# Editing an antibody against a DUF2147 protein

The target is a DUF2147 domain-containing protein from the Sinorhizobium/Ensifer group.

Target sequence (residues carry no prefix): MKIVIRRMMMATAVMLLTTGAAHADPIEGDFRTPKTGATAKVAACGASFCMTYTSGAFNGKQFAAFASTGNGKYSGKLIDFTNGGKEYTGKAEIAGSDIKVSGCVMGGLVCKDEIFKRL

Starting antibody Fv, with heavy (H:) and light (L:) chains each numbered sequentially: VH: EVQLLESGGGLVQPGGSLRLSCAASGFTFNFDVMAWVRQAPGKGLEWVSRIMKDPSNTHYADSVKGRFTISRDNSKNTLYLQMNSLRAEDTAVYYCAGALFYLDDETFSPDFDMKEHWGQGTLVTVSS VL: DIQMTQSPSSLSASVGDRVTITCRASQSIDNYLAWYQQKPGKAPKLLIYKASTLQTGVPSRFSGSGSGTEFSLTISGLQPDDFATYYCQQQDVEPFTFGQGTKVEIK

Computed backbone of the complex, before any changes:
């Protein structure tokens, strides 16, 4: 039996609610951050993917919210809790089973890249 | 001591071409970013273009986009600016600049120190 | 492009004076602002970056302040060597635009 759910304005939205099988985005998962060894969870949060510490000094704090920009790349906000919660432009990309997370300033001229190892 | 030396300036007619070079000496590492900045006679500074250590990563001011091409040869520690379809408005002293960034490994953020070096400039005159 | 407006266009001051040059950005640039000194016939010299970080070797009489859209360069105890034109530059969003310059003349 085929179930079709439509939004009033778009035919392509028709299948979205019925195709919600557990297909995780490649960025989702549990990771170890390299600097402190703290763990983090990356999970869908509305239209974005939120990154939240799951251990360490900032356990329970969300430090990033990224949207997909296609081709295994993501962008959004990155928060530094050791510097008063200052926000940075954040980027992420799929790196095999891992993800590379970057904080950038000066229009992207200065970036700090970290590889989050998948657990 | 780090030194930057521009060359290739001169007099050229409108519609002509020139290639500027900037040779870096006095250190064994390549700059993280190199740039061209120009100054028309009696005028202020204008940012023209920059290129990252990865030479495919470039950016141009709108006034030169499509006419100028920035490139670098990391093995020779040399920056280039190919200038085509030159206009009178391109008349300026062209400065080469390079920057090194130093990031602290102990923080999550891209906080940085910077060292910046400039050449002495080379004059380009575009006149009939 | 982000427009940078400097004030004043020129000033005259005596040795020992405190002078302040201001720079306004057409949109927030956080603290990514640099100040340059340029003497006639010479390349610009970086004095300050990130609004208030003094470049190595720059005399401590130079200081910078501000964030967002409003910035200033202060020279405390003006010296004869400080005769120059000063430029602000935003370094937040490319193209990294300059202000029009402020000429400082020493009497």
């Amino acid at each position: 039996m085929k179930i079709v759910i439509r939004r009033m304005m778009m035919a392509t939205a028709v299948m979205l609610l019925t195709t919600g099988a557990a297909h995780a985005d490649p960025i989702e998962g549990d990771f170890r951050t390299p600097k402190t060894g703290a763990t983090a969870k990356v999970a869908a949060c509305g239209a974005s993917f939120c990154m939240t510490y799951t251990s360490g000094a900032f356990n329970g704090k969300q430090f990033a919210a990224f949207a997909s920009t296609g081709n295994g790349k993501y962008s959004g906000k990155l928060i530094d809790f050791t510097n008063g919660g200052k926000e940075y432009t954040g980027k992420a990309e799929i790196a095999g089973s891992d993800i590379k997370v970057s904080g950038c300033v000066m229009g992207g001229l200065v970036c700090k890249d970290e590889i989050f190892k998948r657990l | 001591e780090v030194q930057l030396l521009e060359s290739g300036g001169g007099l050229v007619q409108p519609g002509g071409s020139l290639r500027l070079s900037c040779a870096a000496s006095g250190f064994t590492f390549n700059f993280d970013v190199m740039a061209w900045v120009r100054q028309a006679p009696g005028k202020g500074l204008e940012w023209v273009s920059r290129i990252m250590k990865d030479p495919s990563n470039t950016h141009y001011a709108d006034s030169v986009k499509g006419r100028f091409t920035i490139s670098r040869d990391n093995s020779k520690n040399t920056l280039y600016l190919q200038m085509n379809s030159l206009r009178a408005e391109d008349t300026a002293v062209y400065y080469c600049a390079g920057a090194l960034f130093y990031l602290d490994d102990e923080t999550f953020s891209p906080d940085f120190d910077m060292k910046e070096h400039w050449g002495q400039g080379t004059l380009v005159t575009v006149s009939s | 492009d982000i427009q940078m407006t400097q004030s004043p266009s020129s000033l005259s001051a005596s040795v020992g004076d405190r002078v302040t040059i201001t720079c306004r950005a057409s949109q927030s640039i956080d603290n990514y602002l640099a100040w340059y000194q340029q003497k006639p016939g010479k390349a610009p010299k970086l004095l300050i970056y990130k609004a208030s970080t003094l470049q190595t070797g720059v005399p401590s009489r130079f200081s910078g302040s501000g964030s967002g859209t409003e910035f200033s360069l202060t020279i405390s105890g003006l010296q004869p060597d400080d005769f120059a034109t000063y430029y602000c530059q935003q370094q937040d969003v490319e193209p990294f635009t300059f202000g029009q310059g402020t000429k400082v003349e020493i009497k």

Nothing here was tested at the bench: every structure and every change in binding is a computed prediction.

## 1. L:Glu94Val/L:Phe96Trp

Both edits fall in CDR-L3, where L:Glu94 grazes the target's Leu109 and L:Phe96 rests against it. The prediction flags the pair as probably looser than the incumbent, which is still the starting design.

The valine finds no lasting contact, while the tryptophan keeps Leu109 and adds Met106. These contacts don't explain the loss.

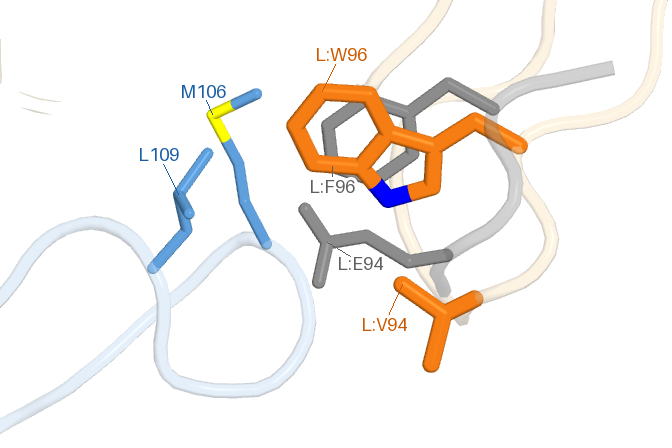
L:Phe96Trp/L:Glu94Val near Met106 and Leu109, with old side chains gray, new ones orange and target residues blue, as in all the close-ups. These views use one predicted model apiece and draw its polar contacts as dashes; only those that persist from model to model count as bonds in the text.

## 2. H:Arg50Asn/L:Gln91Ile

H:Arg50, in CDR-H2, brushes Leu109, and L:Gln91, in CDR-L3, lies against Met106. As modelled, this candidate underperforms the incumbent and is dropped.

Each new residue keeps its predecessor's contact, leaving no visible cause. Both edits lie near the heavy–light junction, so they may disturb how the loops support each other.

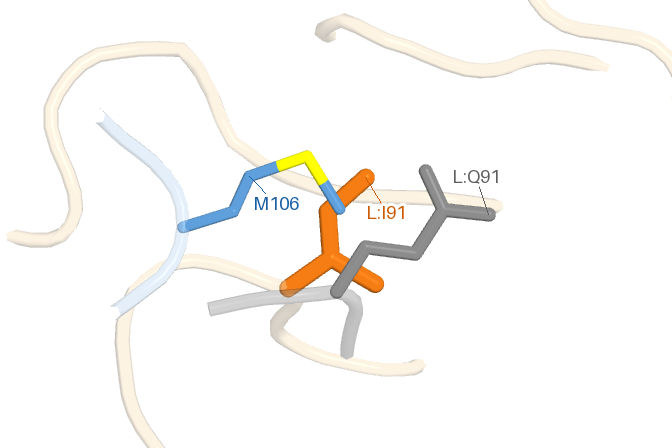
L:Gln91Ile beside Met106.

## 3. H:Leu103Phe/H:Pro110Leu

In CDR-H3, H:Leu103 touches Val110, while H:Pro110 sits on Tyr88, Gly103, Cys104 and Val105. The computed verdict is beneficial, and this becomes the incumbent.

H:Phe103 spreads across Val105, Val110 and Lys112. H:Leu110 keeps Tyr88 and Gly103, reaches Lys112 and makes a backbone hydrogen bond to Asp80. A broader ring plausibly covers the greasy strand surface better, and leucine has the backbone NH that proline lacks. Either edit could supply the gain.

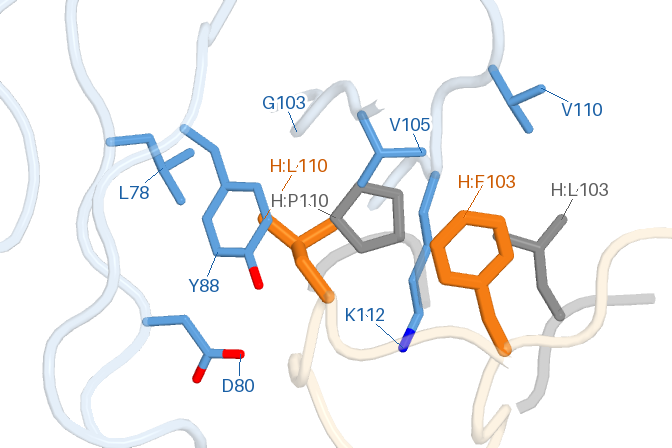
H:Pro110Leu/H:Leu103Phe among Asp80, Tyr88, Gly103, Val105, Val110 and Lys112.

## 4. H:Glu106Asp/H:Thr107Asp

Midway along CDR-H3, H:Glu106 skims Lys35 and H:Thr107 has a backbone hydrogen bond to Lys112. In the model, the pair seems to help binding, and both edits carry forward.

The pose shifts, and H:Asp106 takes over the Lys112 bond. H:Asp107 nestles against the stretch from Thr33 to Thr36, hydrogen-bonding to both threonines and to the backbone of Lys35 and Thr36. Neighbouring H:Asp105 gains a salt bridge to Lys35. A short carboxylate suits a loop lined with hydrogen-bond donors, which may outweigh repulsion from nearby Glu114.

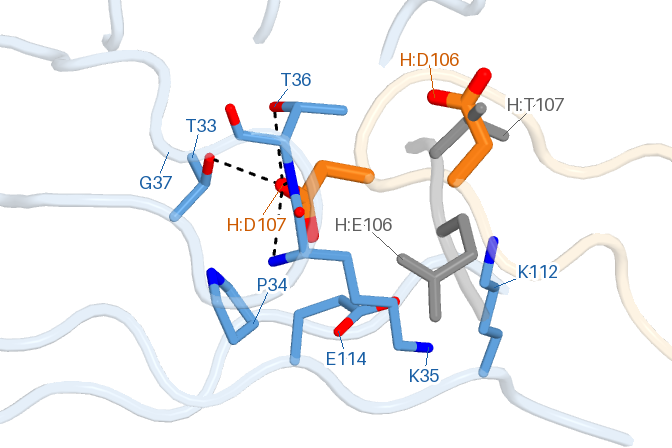
H:Thr107Asp/H:Glu106Asp near Thr33 to Gly37, Lys112 and Glu114, with the old binder laid onto the new pose.

## 5. H:Asn57Asp

H:Asn57, in CDR-H2, has no persistent contact with the target. Its swap to aspartate is predicted to be probably indistinguishable from the incumbent, which stays.

The aspartate is equally detached, so its charge presumably has nothing to act on.

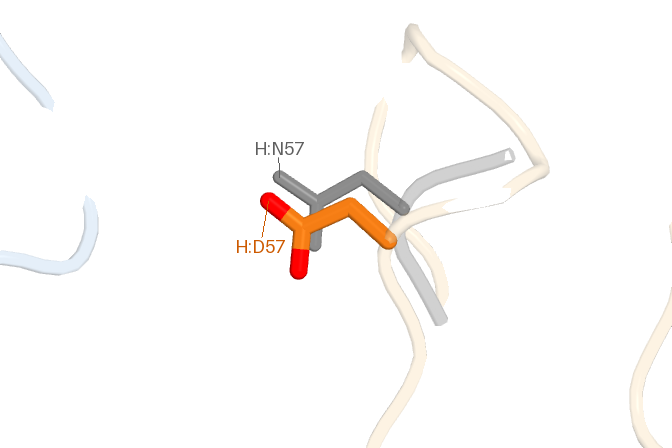
H:Asn57Asp, with no target residue close enough to draw.

## 6. H:Asp106Glu/H:Phe112Gly

H:Asp106 holds Lys112 through a backbone bond, and H:Phe112, later in CDR-H3, leans on Val105 and Met106. The candidate is predicted to underperform the incumbent by a wide margin.

Glutamate preserves the bond, but glycine loses hold of the target and the pose moves. The missing ring is the likelier culprit, since glycine both uncovers a hydrophobic patch and makes the loop floppier.

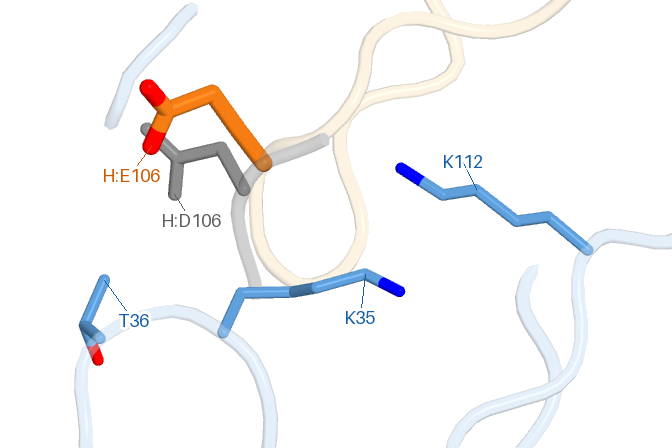
H:Asp106Glu near Lys35, Thr36 and Lys112.

## 7. H:Asp107Ser/L:Glu94Asp

H:Asp107 is bonded into the Thr33–Thr36 stretch, whereas L:Glu94 only grazes Leu109. The computed verdict on this pair is detrimental.

The pose shifts, and serine exchanges the whole polar network for a backbone bond to Lys112. L:Asp94 remains peripheral, so the lost carboxylate at H:107 is the natural suspect.

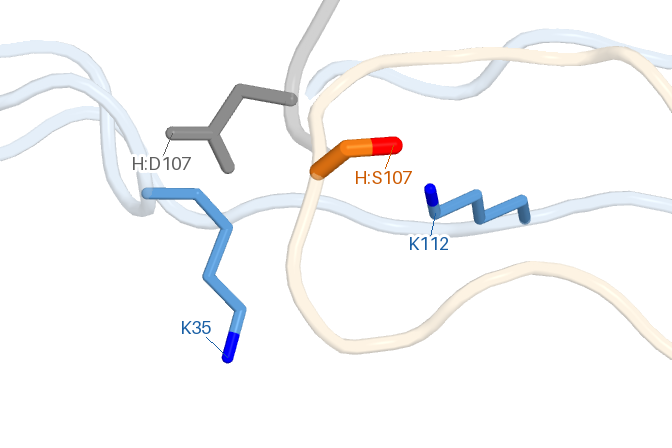
H:Asp107Ser near Lys35 and Lys112, with the old binder laid onto the new pose.

## 8. H:Asp106Gln

This edit removes the charge from H:Asp106, whose link to Lys112 is a backbone bond. It seems binding-neutral in the model and is not kept.

Glutamine makes the same bond, suggesting that the side chain matters little. The pose does shift, moving H:Phe108 from Thr36 and Ala38 toward Phe63, Leu78 and Val101.

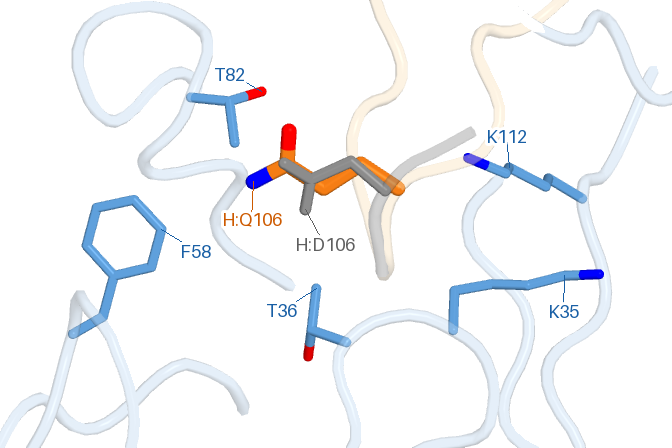
H:Asp106Gln near Lys35, Thr36, Thr82 and Lys112.

## 9. H:Phe108Leu

In the incumbent, H:Phe108 of CDR-H3 lies against Thr36, Ala38, Tyr53 and Phe58. Leucine here is flagged as probably tighter in the prediction, making this the new incumbent.

With a shift in pose, H:Leu108 settles among Phe63, Leu78, Glu114 and Phe116 and forms a backbone hydrogen bond to Glu114. H:Ser109 also gains a hydrogen bond to Thr82. The smaller, branched side chain probably fits this mostly hydrophobic strand surface in a way that lets the backbone bond too.

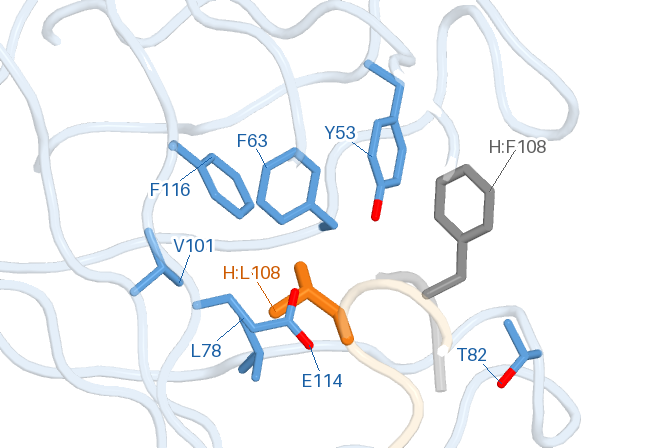
H:Phe108Leu among Tyr53, Phe63, Leu78, Glu114 and Phe116.

## 10. H:Phe103Tyr/H:Asp106Ser

H:Phe103 covers Val105, Val110 and Lys112, and H:Asp106 has its backbone bond to Lys112. As modelled, the candidate falls far short of the incumbent.

Serine retains that bond. Tyrosine keeps Val110 and hydrogen-bonds to the backbone of Cys111, but leaves Val105 and Lys112. Satisfying the hydroxyl may pull the ring out of place, though the serine could share the blame.

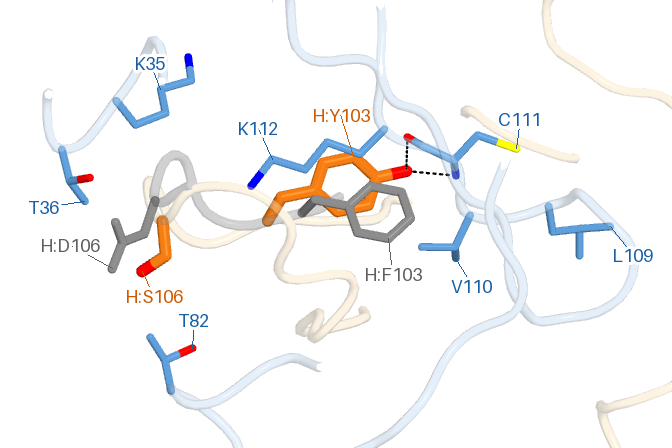
H:Phe103Tyr/H:Asp106Ser near Lys35, Thr36, Val110, Cys111 and Lys112.

## 11. H:Leu108Arg/L:Glu94Pro

H:Leu108 sits among Phe63, Leu78, Glu114 and Phe116, while L:Glu94 just reaches Leu109. The predicted verdict is strongly detrimental.

Arginine forms a salt bridge with Glu114 and touches Lys35, but abandons the hydrophobic site. The pose changes, and H:Asp105 loses its own bridge to Lys35. An ion pair looks like poor compensation for buried leucine, although the proline, which brushes Gly107, may also strain CDR-L3.

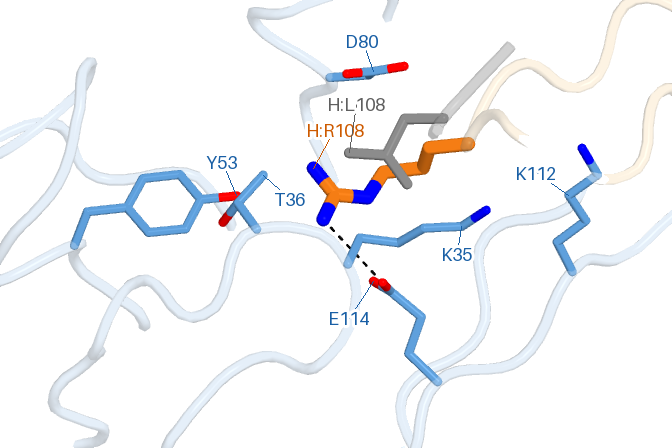
H:Leu108Arg near Lys35, Lys112 and Glu114, with the old binder laid onto the new pose.

## 12. H:Phe112Ile

H:Phe112 rests on Val105 and Met106. With isoleucine in its place, the model suggests that binding suffers.

H:Ile112 touches Val110 instead, and both L:Tyr32 and L:Gln91 lose Met106. Hydrophobicity alone appears insufficient: the ring may help organize both chains around that methionine. This also strengthens the case against the glycine in candidate 6.

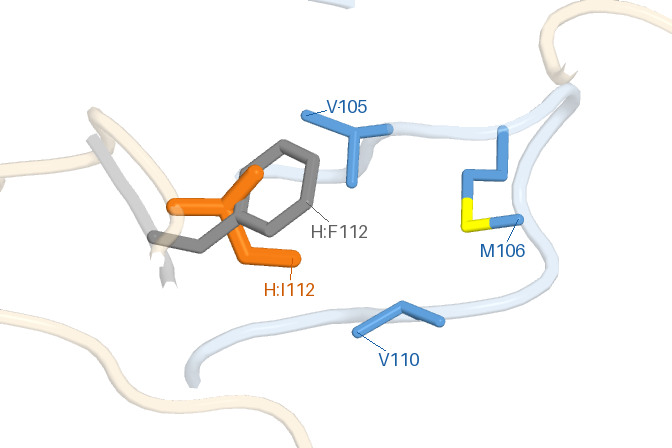
H:Phe112Ile near Val105, Met106 and Val110.

## 13. H:Asp106Lys/L:Phe96Trp

H:Asp106 bonds to Lys112 through the backbone, and L:Phe96 now touches both Met106 and Leu109. The prediction can hardly separate this candidate from the incumbent, which remains.

Both replacements keep those contacts. Even a charge reversal seems tolerated at H:106, as expected of a backbone-mediated interaction, and tryptophan offers no evident advantage.

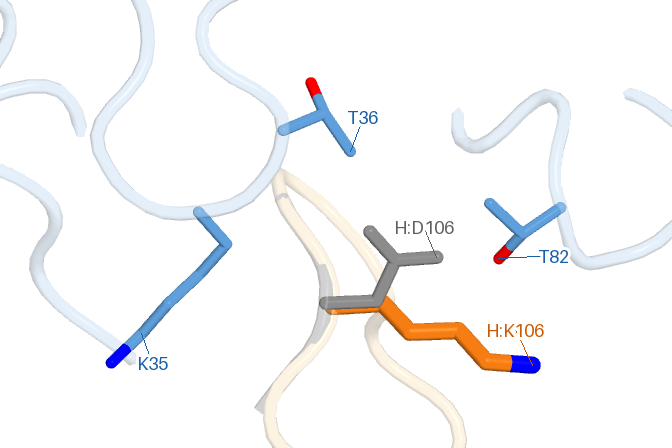
H:Asp106Lys near Lys35, Thr36 and Thr82.

## 14. H:Leu110Arg/L:Glu94Asp

H:Leu110 contacts Tyr88, Gly103 and Lys112 and bonds to Asp80, while L:Glu94 skims Leu109. This binder is computed to underperform the incumbent.

Arginine keeps those contacts and adds Leu78, but brings a positive charge close to Lys112. H:Leu108 also loses Phe63. Repulsion is a plausible cause, though the still peripheral L:Asp94 is not tested alone.

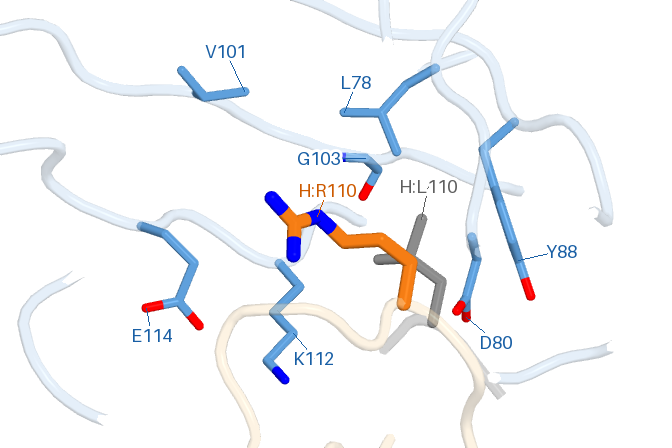
H:Leu110Arg among Leu78, Asp80, Tyr88, Gly103 and Lys112.

## 15. H:Phe103Ser

This edit replaces the ring spanning Val105, Val110 and Lys112 with a small polar group. The modelled effect is detrimental.

Serine leaves both valines and scarcely reaches Lys112. Together with the tyrosine result, this suggests that H:103 needs a side chain that is both large and nonpolar.

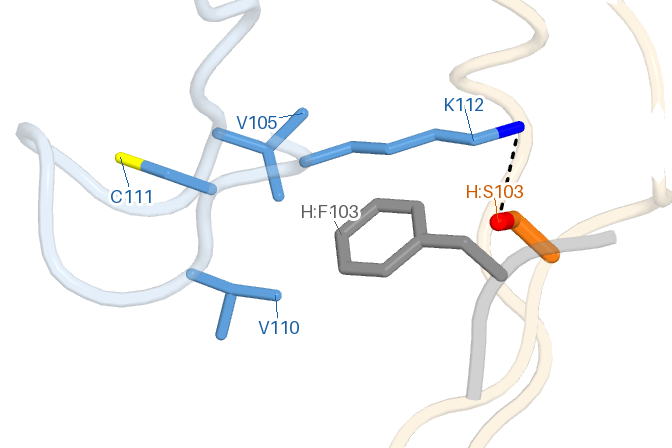
H:Phe103Ser near Val105, Val110, Cys111 and Lys112.

## 16. H:Asp106Phe/L:Glu94Val

H:Asp106 contributes its backbone bond to Lys112, and L:Glu94 its glancing touch on Leu109. The pair seems binding-neutral in the prediction, so the incumbent stands.

Phenylalanine keeps the bond and adds Thr36 and Thr82, while valine has no stable partner. Laying a ring against these polar loop residues apparently earns little.

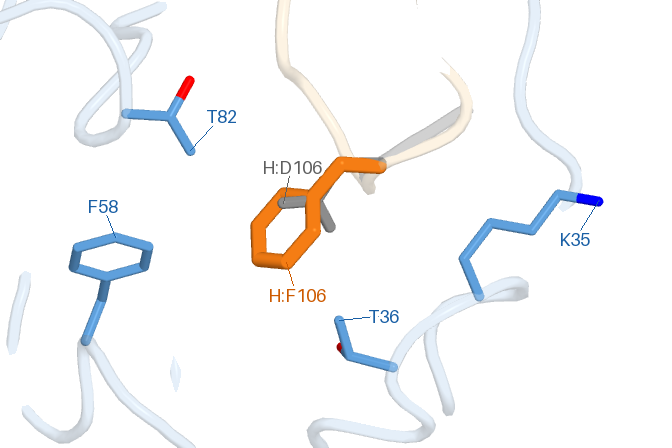
H:Asp106Phe near Lys35, Thr36, Phe58 and Thr82.

## 17. H:Asp107Ser/L:Asp92Asn

H:Asp107 hydrogen-bonds to Thr33, Thr36 and the loop backbone, and L:Asp92, in CDR-L3, lightly touches Met106 and Gly107. The model flags this pair as probably looser than the incumbent.

Asparagine gains a hydrogen bond to the backbone of Gly107, but serine again swaps the polar network for a backbone bond to Lys112. Predicted losses with different partner edits point to H:Asp107 as the residue that matters.

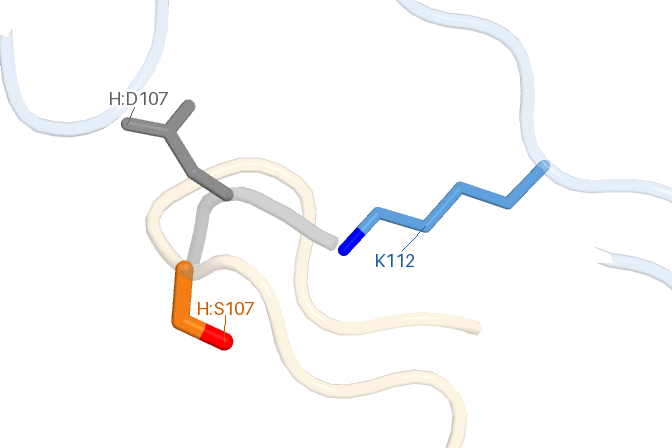
H:Asp107Ser near Lys112, with the old binder laid onto the new pose.

## What this target wants

The best design is candidate 9, which carries H:Leu103Phe/H:Glu106Asp/H:Thr107Asp/H:Phe108Leu/H:Pro110Leu, all in CDR-H3. It is predicted to bind far better than the starting antibody, with a confidently modelled interface.

Final sequence: VH: EVQLLESGGGLVQPGGSLRLSCAASGFTFNFDVMAWVRQAPGKGLEWVSRIMKDPSNTHYADSVKGRFTISRDNSKNTLYLQMNSLRAEDTAVYYCAGALFYFDDDDLSLDFDMKEHWGQGTLVTVSS VL: DIQMTQSPSSLSASVGDRVTITCRASQSIDNYLAWYQQKPGKAPKLLIYKASTLQTGVPSRFSGSGSGTEFSLTISGLQPDDFATYYCQQQDVEPFTFGQGTKVEIK

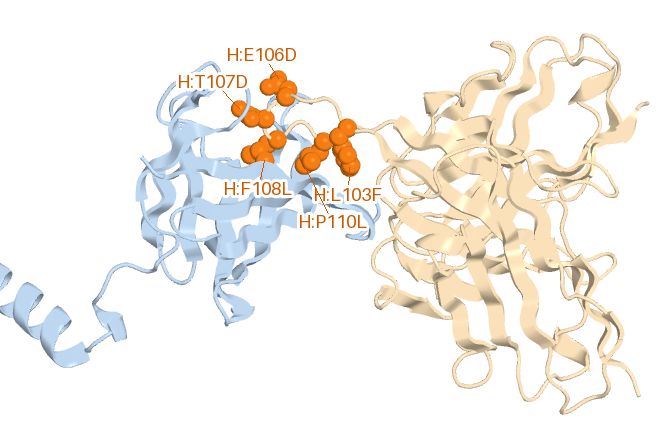
The final complex, with the target pale blue, the binder pale orange and side chains that differ from the start as orange spheres.

The predictions favor a CDR-H3 that lays nonpolar side chains across the target's strands. Phenylalanines at H:103 and H:112 cover Val105, Met106 and Val110 between them. Leucine suits H:108, against Phe63, Leu78 and Phe116, and H:110, against Tyr88 and Gly103.

On the polar side, they favor aspartate at H:107 for the Thr33–Thr36 stretch, with H:Asp105 pairing with Lys35. Backbone bonds to Asp80, Lys112 and Glu114 fasten the loop, and H:106, which bonds that way, accepts very different side chains. Around the edge, H:Arg50 and H:Met52 meet Leu109, L:Tyr32, L:Gln91 and L:Phe96 surround Met106, and L:Asp30 pairs with Lys86. No light-chain edit features in a predicted gain.

The predictions argue against removing the ring at H:103 or H:112 and, less firmly because other edits came along, against tyrosine at H:103, serine at H:107 and arginine at H:108 or H:110. A new hydrogen bond or salt bridge is a poor trade here when it costs a well-seated hydrophobic side chain.